A tryptophan on one of the target's helices, next to a short strand with an exposed backbone edge, marked the site in this run. The target was a GUN4-like domain-containing protein from Nostocales, and the binder was a helical miniprotein of 66 residues. All structures and binding effects described here were computed, and none was measured in a laboratory.

Target sequence: MWFWEEDSIESEILKKYERALVAIGVNLSQEEVQNALEICTSGLEDALRRTIEYVLWLHENNRDIFPNAILIRALQEQWQPVAWRDEYLELPMLQSPGQRWWNAAAKMWGDDLRNRLVADVFYDNGQEFIKFSNGKELVVETAWRWEWERVLKYATI

Starting binder: LEGLSYEEMRRLLLRMAREDPELREEFLRLLRIIEESGGRVGFGFYDRVRDLVEKARRRAEERRRQ

Structure prediction before any mutation:
């Protein structure tokens, strides 16, 4: 998984920004990205914030976006945020496919049924996964391609 | 909730299970999830915890008013 301890400050920081990073196209399992994260001894949160700020600006200005390269540079050069607001994490552009699926499942099945059928949605090894209460797993990308009836059957059988 | 350490989350879930018999099984199920994963849980787990804690808080407020 990660080279940090599960309860480390770095792990907590990364959990906070993970979905936004995935949403903008960062591959957190890419070797170069992981190397940059490992070498970053201080300023991790600032670099993540600035990465997201810069991508938002590039998107707003219709520029090409290379999110892995941006993150690597931000970590190596210890970039600082300019005008970060935690509310940015609520922007639609920063909602990962897994977050969007989780929200859609609540709309489709209701909160109670979703929470009974789905144990967790999480990121692992470059992809987001749904873990169902029956023990089955499904890649979020695959879940989006399936009809909701098929997903429901998979979660219940 | 994402800012809680593994031990803080465990203590929260155990306390909530002790204090609300109606929701106890659900809190214990969440506790089992985090224990079996070794603390490696995703955002779906945290949203489930948040929903259940909110439900428990509303139930406790209802009891206090009666």
């Amino acid at each position: 998984m990660w080279f940090w301890e599960e309860d480390s400050i770095e792990s907590e920081i990364l959990k906070k920004y993970e979905r936004a990073l995935v949403a903008i196209g960062v591959n957190l399992s890419q070797e170069e990205v992981q190397n940059a994260l490992e070498i970053c001894t201080s300023g991790l949160e600032d670099a993540l914030r600035r990465t997201i700020e810069y991508v938002l600006w590039l998107h707003e200005n219709n520029r090409d976006i290379f999110p892995n390269a941006i993150l690597i540079r931000a970590l190596q050069e210890q970039w600082q945020p300019v005008a970060w607001r935690d509310e940015y994490l609520e922007l639609p552009m920063l909602q990962s496919p897994g977050q969007r699926w989780w929200n859609a499942a609540a709309k489709m099945w209701g909160d109670d049924l979703r929470n009974r059928l789905v144990a967790d949605v999480f990121y692992d090894n470059g992809q987001e996964f749904i873990k169902f209460s029956n023990g089955k797993e499904l890649v979020v990308e695959t879940a989006w391609r399936w009809e909701w009836e098929r997903v429901l059957k998979y979660a219940t059988i | 909730l994402e800012g809680l350490s593994y031990e803080e989350m465990r203590r929260l879930l155990l306390r909530m299970a002790r204090e609300d018999p109606e929701l106890r099984e659900e809190f214990l199920r969440l506790l089992r999830i985090i224990e079996e994963s070794g603390g490696r849980v995703g955002f779906g787990f945290y949203d489930r915890v948040r929903d259940l804690v909110e439900k428990a808080r509303r139930r406790a407020e209802e009891r206090r008013r009666q």

The tryptophan was W102, and the strand included A119, D120 and V121. The binder met both with the beginning of its third helix. Each candidate was made from the current lead, initially the starting design, and compared with it.

The first candidate combined Y6F and F43L. Binder Y6 had only grazed target D7, whereas F43 lay among R19, G98, Q99, W102 and V121, its backbone hydrogen-bonded to that of V121. Predicted binding was far weaker, with no reliable placement on the target. Leucine probably filled the pocket less well than a flat ring, though the two swaps were not separated.

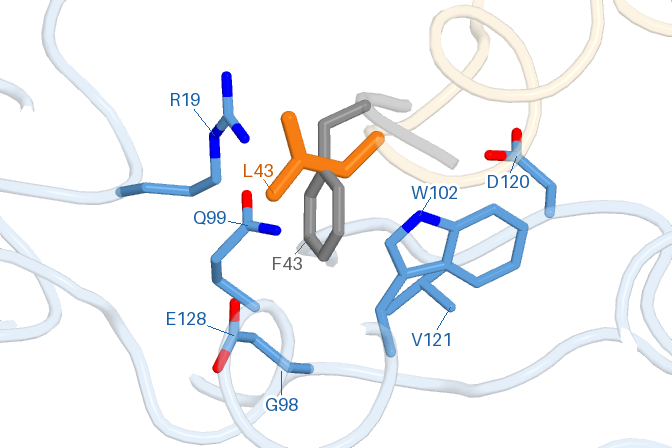
F43L near target R19, Q99, W102 and V121, with the old side chain gray, the new one orange and target residues blue. Only one of the repeated predictions is pictured each time, with dashes for its possible hydrogen bonds; the text counts only contacts that most of the models share.

I33K changed a residue in the binder's second helix that rested against target A119. Computed binding went down sharply. The lysine only brushed D120, and despite a new salt bridge from binder E2 to target R19, binder D51 now sat near the like-charged D111. A charged group seemed a poor cover for alanine's small nonpolar surface.

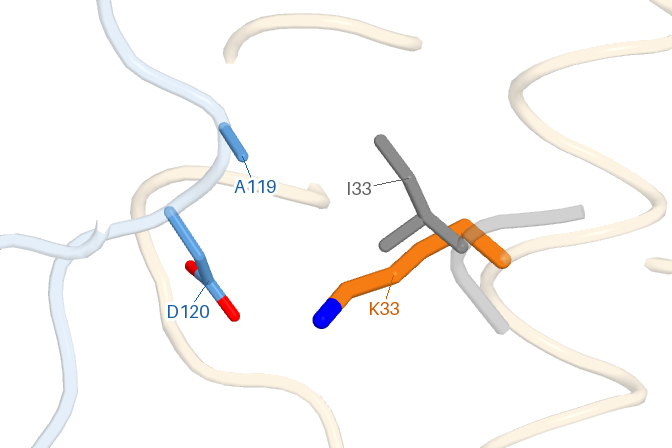
I33K beside target A119 and D120.

Next came G44Y with F45R. Both old residues hydrogen-bonded through their backbones to target D120, and G44 also bonded to the V121 backbone. The pair was predicted to be very harmful, and no credible complex emerged. With the main chain so close to the target, a tyrosine at 44 plausibly had no room, although the arginine may have contributed.

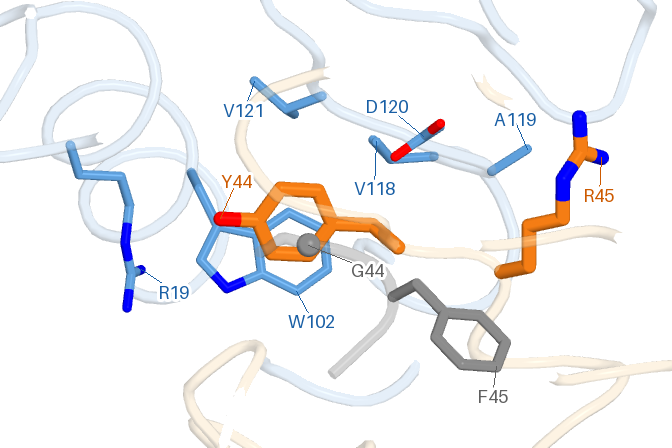
G44Y and F45R with target W102, D120 and V121.

F43N, on its own, removed the ring from the pocket between target R19 and W102. Predicted binding was weaker. Asparagine kept the V121 backbone bond and R19 contact and hydrogen-bonded to E18 and the K15 backbone, but no longer lay against G98, Q99 or W102. Binder D47 also traded its W102 hydrogen bond for a salt bridge with R19. The new polar contacts apparently could not repay the loss of a buried ring.

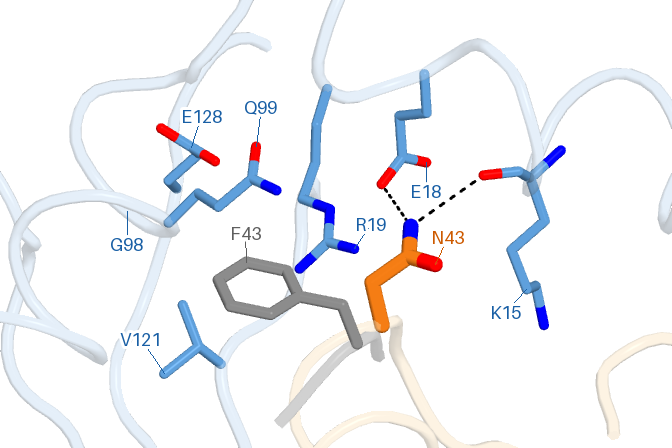
F43N among target K15, E18, R19 and V121.

Farther along the third helix, D51Q replaced an aspartate that formed a salt bridge with target R114. This swap was predicted to be highly beneficial, and it became the current lead. The glutamine hydrogen-bonded to N115 instead. An exposed salt bridge is often worth little, and in this setting a longer, neutral amide may have reached a better partner while avoiding repulsion from target D111.

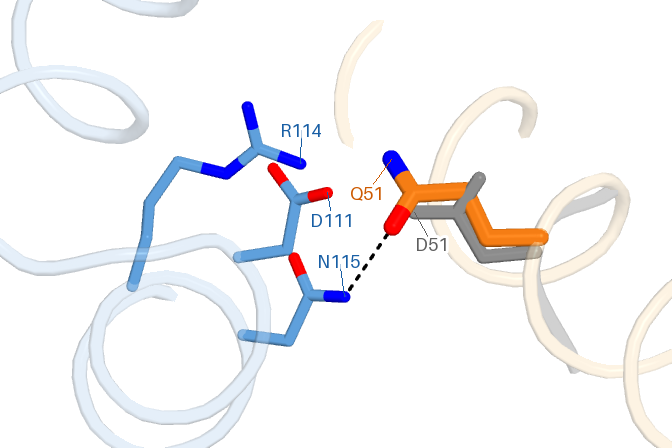
D51Q with target D111, R114 and N115.

R48E and Q51E were then tried together. Binder R48 had lain against target W102, N115 and A119 and donated hydrogen bonds to the backbone of N115, V118 and A119, while Q51 bonded to N115. Computed binding fell steeply, leaving no trustworthy binding mode. Two acids on adjacent helical turns, beside binder D47, may have brought too much negative charge toward target D111.

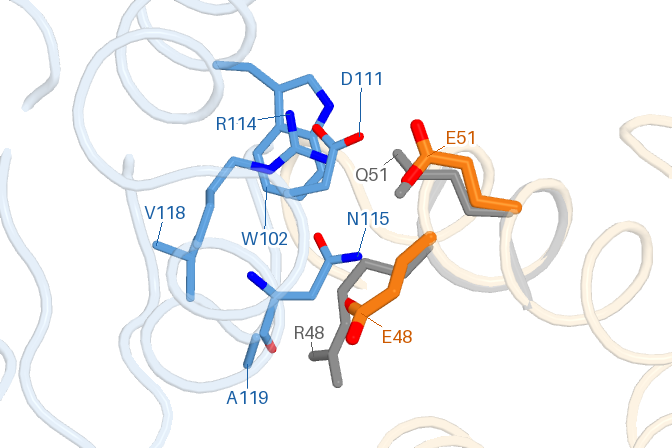
R48E and Q51E near target W102, D111, R114 and N115.

Another candidate paired F43W with R48N, changing both the pocket ring and the arginine that bonded to the target backbone. Together they were predicted to be neutral, so the lead stayed. Tryptophan reproduced the phenylalanine's contacts, and asparagine kept the backbone bonds to N115 and V118. The pocket seemed to accept a larger aromatic, and arginine did not appear essential at 48.

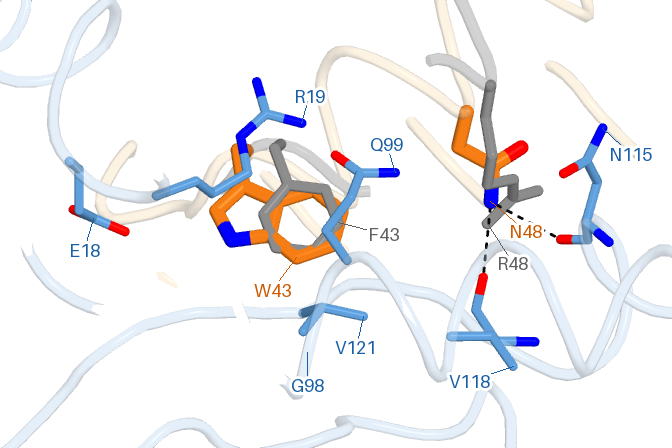
F43W and R48N with target R19, Q99, N115 and V121.

G44A was combined with R48E. The glycine had made only backbone bonds, to target D120 and V121, and the arginine still stretched across W102, N115 and A119. Predicted binding was stronger, and both swaps joined Q51 in the current lead. Alanine nestled against W102, D120 and V121, keeping the D120 bond but not the one to V121. E48 still touched W102 and N115, while binder R29 now reached the backbone of N115 and R116. The methyl may have filled a small gap, and R29 may have taken over the backbone bonding, but neither swap could be credited alone. Glutamate at 48 was evidently acceptable in this company.

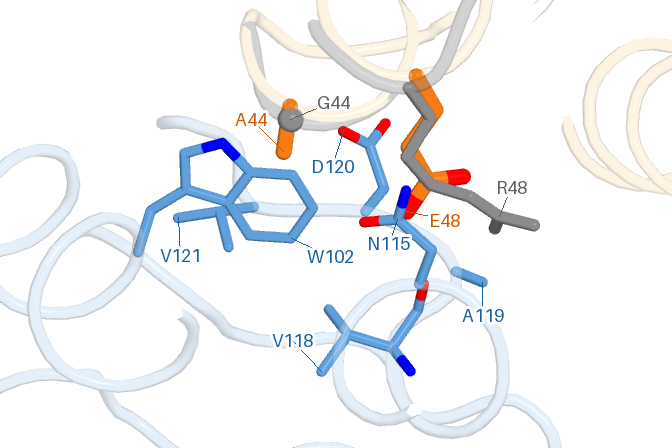
G44A and R48E against target W102, N115, D120 and V121.

I33A and E48L altered the residue covering target A119 and the one lying along W102 and N115. Computed binding hardly moved, and neither was kept. A33 lost touch with the target, but L48 reached A119 as well as W102 and N115, perhaps compensating. Binder R29 let go of N115 and R116 at no evident net cost.

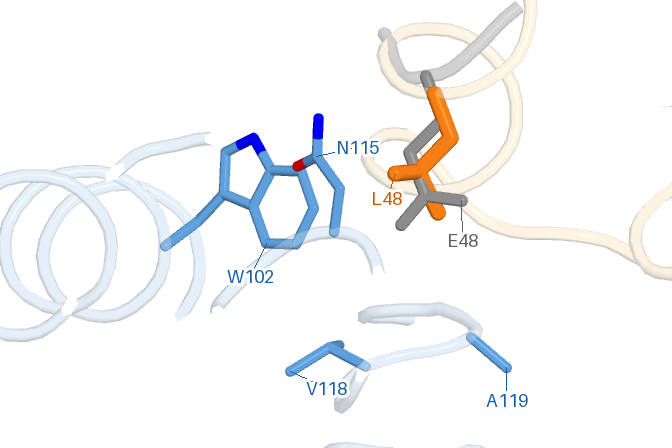
E48L beside target W102, N115 and A119.

R11E and R29E reversed two binder charges. R11, in the first helix, had no lasting partner on the target, whereas R29 lay against R116 and hydrogen-bonded to S133 and the N115 and R116 backbone. The combination was predicted to be severely deleterious, and the binder found no dependable position. Its place at the interface made 29 the likelier cause.

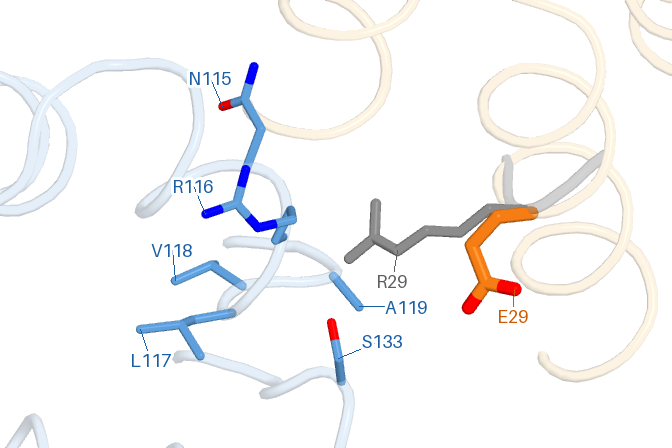
R29E near target N115, R116 and S133.

R29D changed that same arginine alone, with its bonds to target N115, R116 and S133. Again predicted binding was much weaker. The aspartate made no persistent contact. Since the previous loss of R29's backbone bonds had been tolerated, the acid itself was probably part of the trouble: a carboxylate cannot donate hydrogen bonds to backbone carbonyls and tends to be repelled by them.

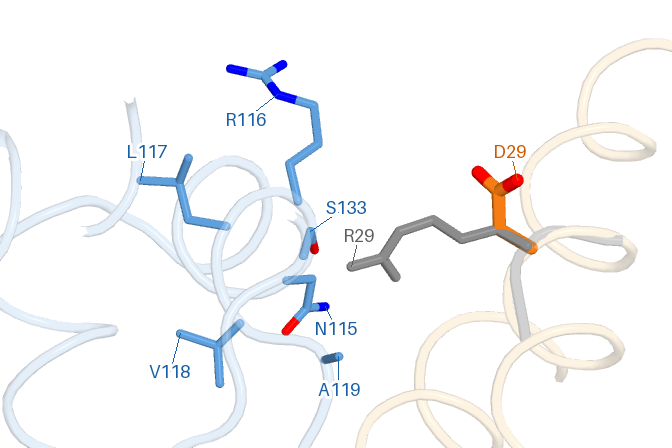
R29D with target N115, R116 and S133.

L4Y and A44R followed. L4, in the binder's opening loop, skimmed target D7, and A44 was tucked against W102, D120 and V121. Computed binding dropped a long way, and the binder adopted a different pose. Y4 met target W2, while R44 extended to the N115 and V118 backbone. The arginine probably could not fit where the methyl had been, though the tyrosine may also have moved the binder.

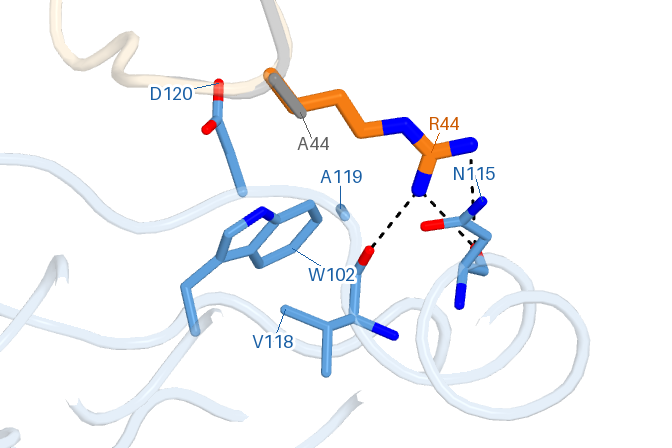
A44R among target W102, N115, V118 and D120.

I34L changed a second-helix residue with no regular target contact. It was predicted to be harmless but brought no gain and was not kept. Leucine stayed clear of the target too, as a similar side chain would be expected to.

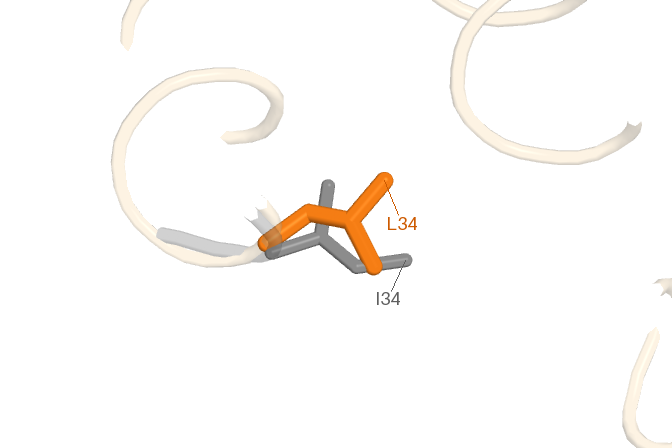
I34L, with no target residue close enough to draw.

L28E put a charge on the same helix, at another position that did not engage the target. Predicted binding was essentially unchanged. The glutamate found no partner, suggesting that the harm of an acid at neighboring 29 was local.

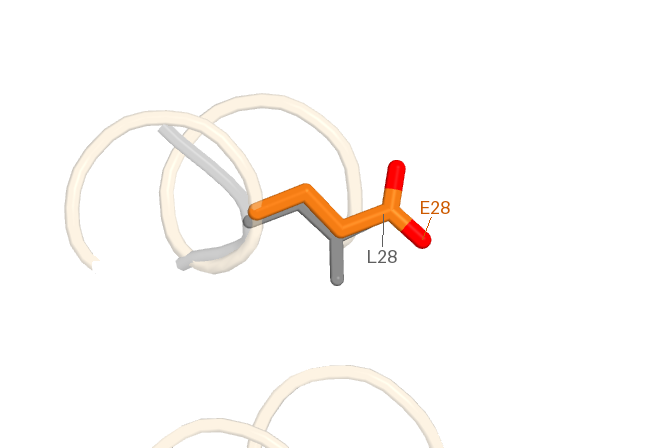
L28E, with no target residue within drawing range.

V53L enlarged a third-helix residue that lay clear of the target. This swap was predicted to be neutral and was likewise left behind. The extra carbon did not reach the interface.

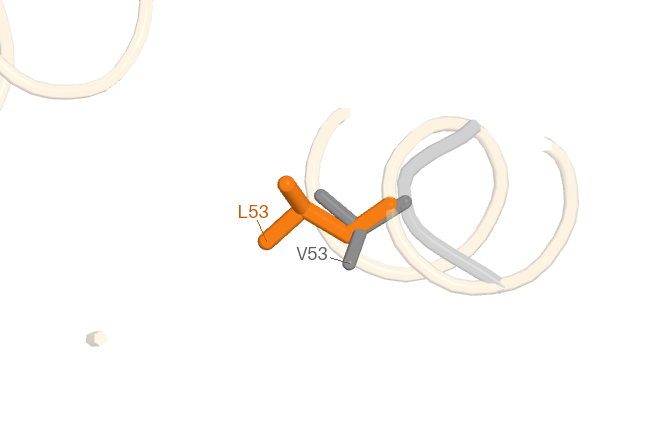
V53L, with no target residue nearby to show.

F43N returned alongside F45I, replacing the pocket ring and a residue whose backbone bonded to target D120. Predicted binding was far weaker, and no convincing arrangement was found. Asparagine at 43 had already been costly alone, and a beta-branched isoleucine near the helix start may have added strain.

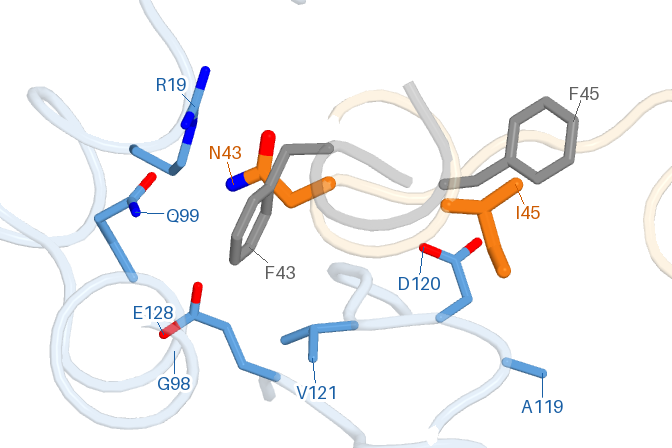
F43N and F45I near target R19, Q99, D120 and V121.

A44I and E48K changed two residues that both touched target W102, with A44 also against D120 and V121 and E48 against N115. The pair was predicted to be strongly harmful. The binder shifted: I44 touched A119 rather than V121, K48 scarcely reached A119, and R29 lost N115 and R116, although binder R40 gained a salt bridge to target D124. The branched side chain may have wedged the helix away, with the lysine's share unresolved.

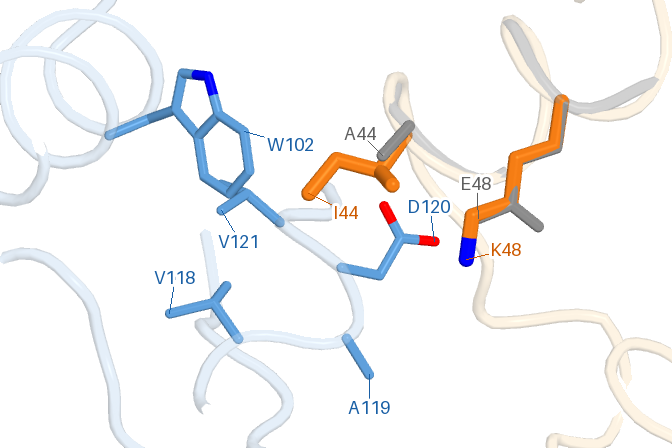
A44I and E48K with target W102, A119, D120 and V121.

A44E changed only the alanine enclosed by target W102, D120 and V121. Computed binding went down drastically, with no well-defined complex. Glutamate would bring both bulk and a negative charge next to D120. Since tyrosine, arginine and isoleucine here had also accompanied large losses, size was the likeliest common cause.

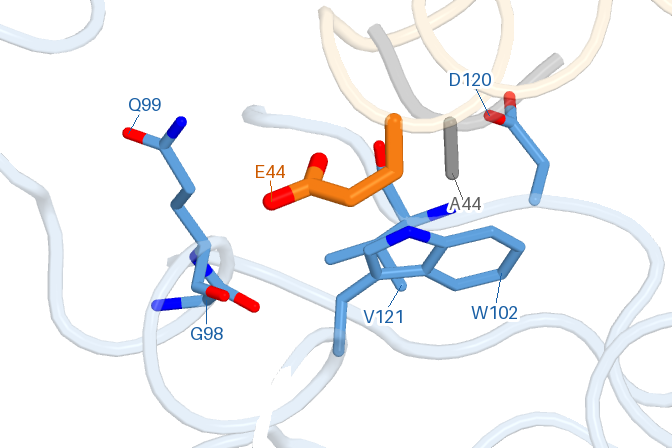
A44E beside target W102, D120 and V121.

E48Q and Q51D moved an acid one turn along the helix. Binder E48 had rested against target W102 and N115, and Q51 had hydrogen-bonded to N115. Predicted binding stayed about level, and the lead was retained. Q48 kept its predecessor's contacts and added a bond to the A119 backbone, while D51 had no stable partner and R29 lost R116 and S133. The amide at 48 may have offset the aspartate, so the earlier advantage of Q51 seemed to depend on its neighbors.

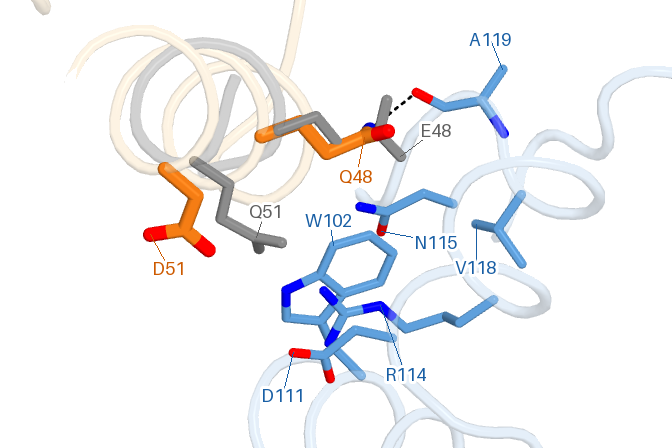
E48Q and Q51D near target W102, D111, R114 and N115.

The best design overall carried G44A, R48E and D51Q. Its predicted binding was far stronger than the start's, and its interface was modelled with confidence.

Final binder: LEGLSYEEMRRLLLRMAREDPELREEFLRLLRIIEESGGRVGFAFYDEVRQLVEKARRRAEERRRQ

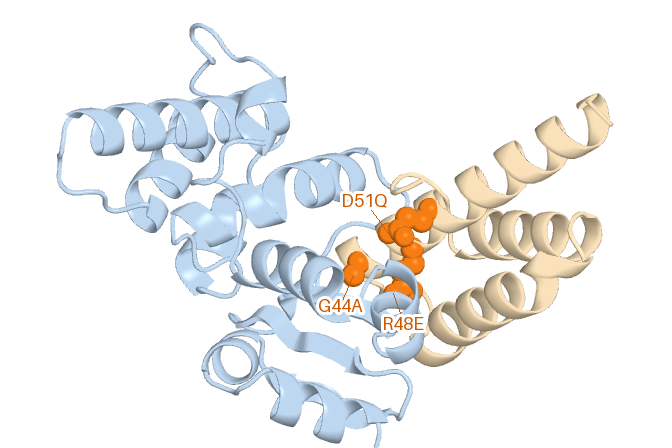
The whole final complex, with the target pale blue, the binder pale orange and side chains that differ from the start as orange spheres.

For this target, the predictions favored a helix whose first residues presented their backbone to target D120 and V121. Binder position 43 needed an aromatic ring, phenylalanine or apparently tryptophan, between R19 and W102, and position 44 needed to stay tiny, with alanine in the best design. Position 48, along W102 and N115, accepted varied side chains depending on context, and a glutamine at 51 reaching N115 gave the clearest single gain. Arginine suited 29, facing the N115 and R116 backbone, and a nonpolar residue suited 33, over A119. The predictions argued against leucine or asparagine at 43, bulk at 44, lysine at 33, an acid at 29, and glutamates at both 48 and 51.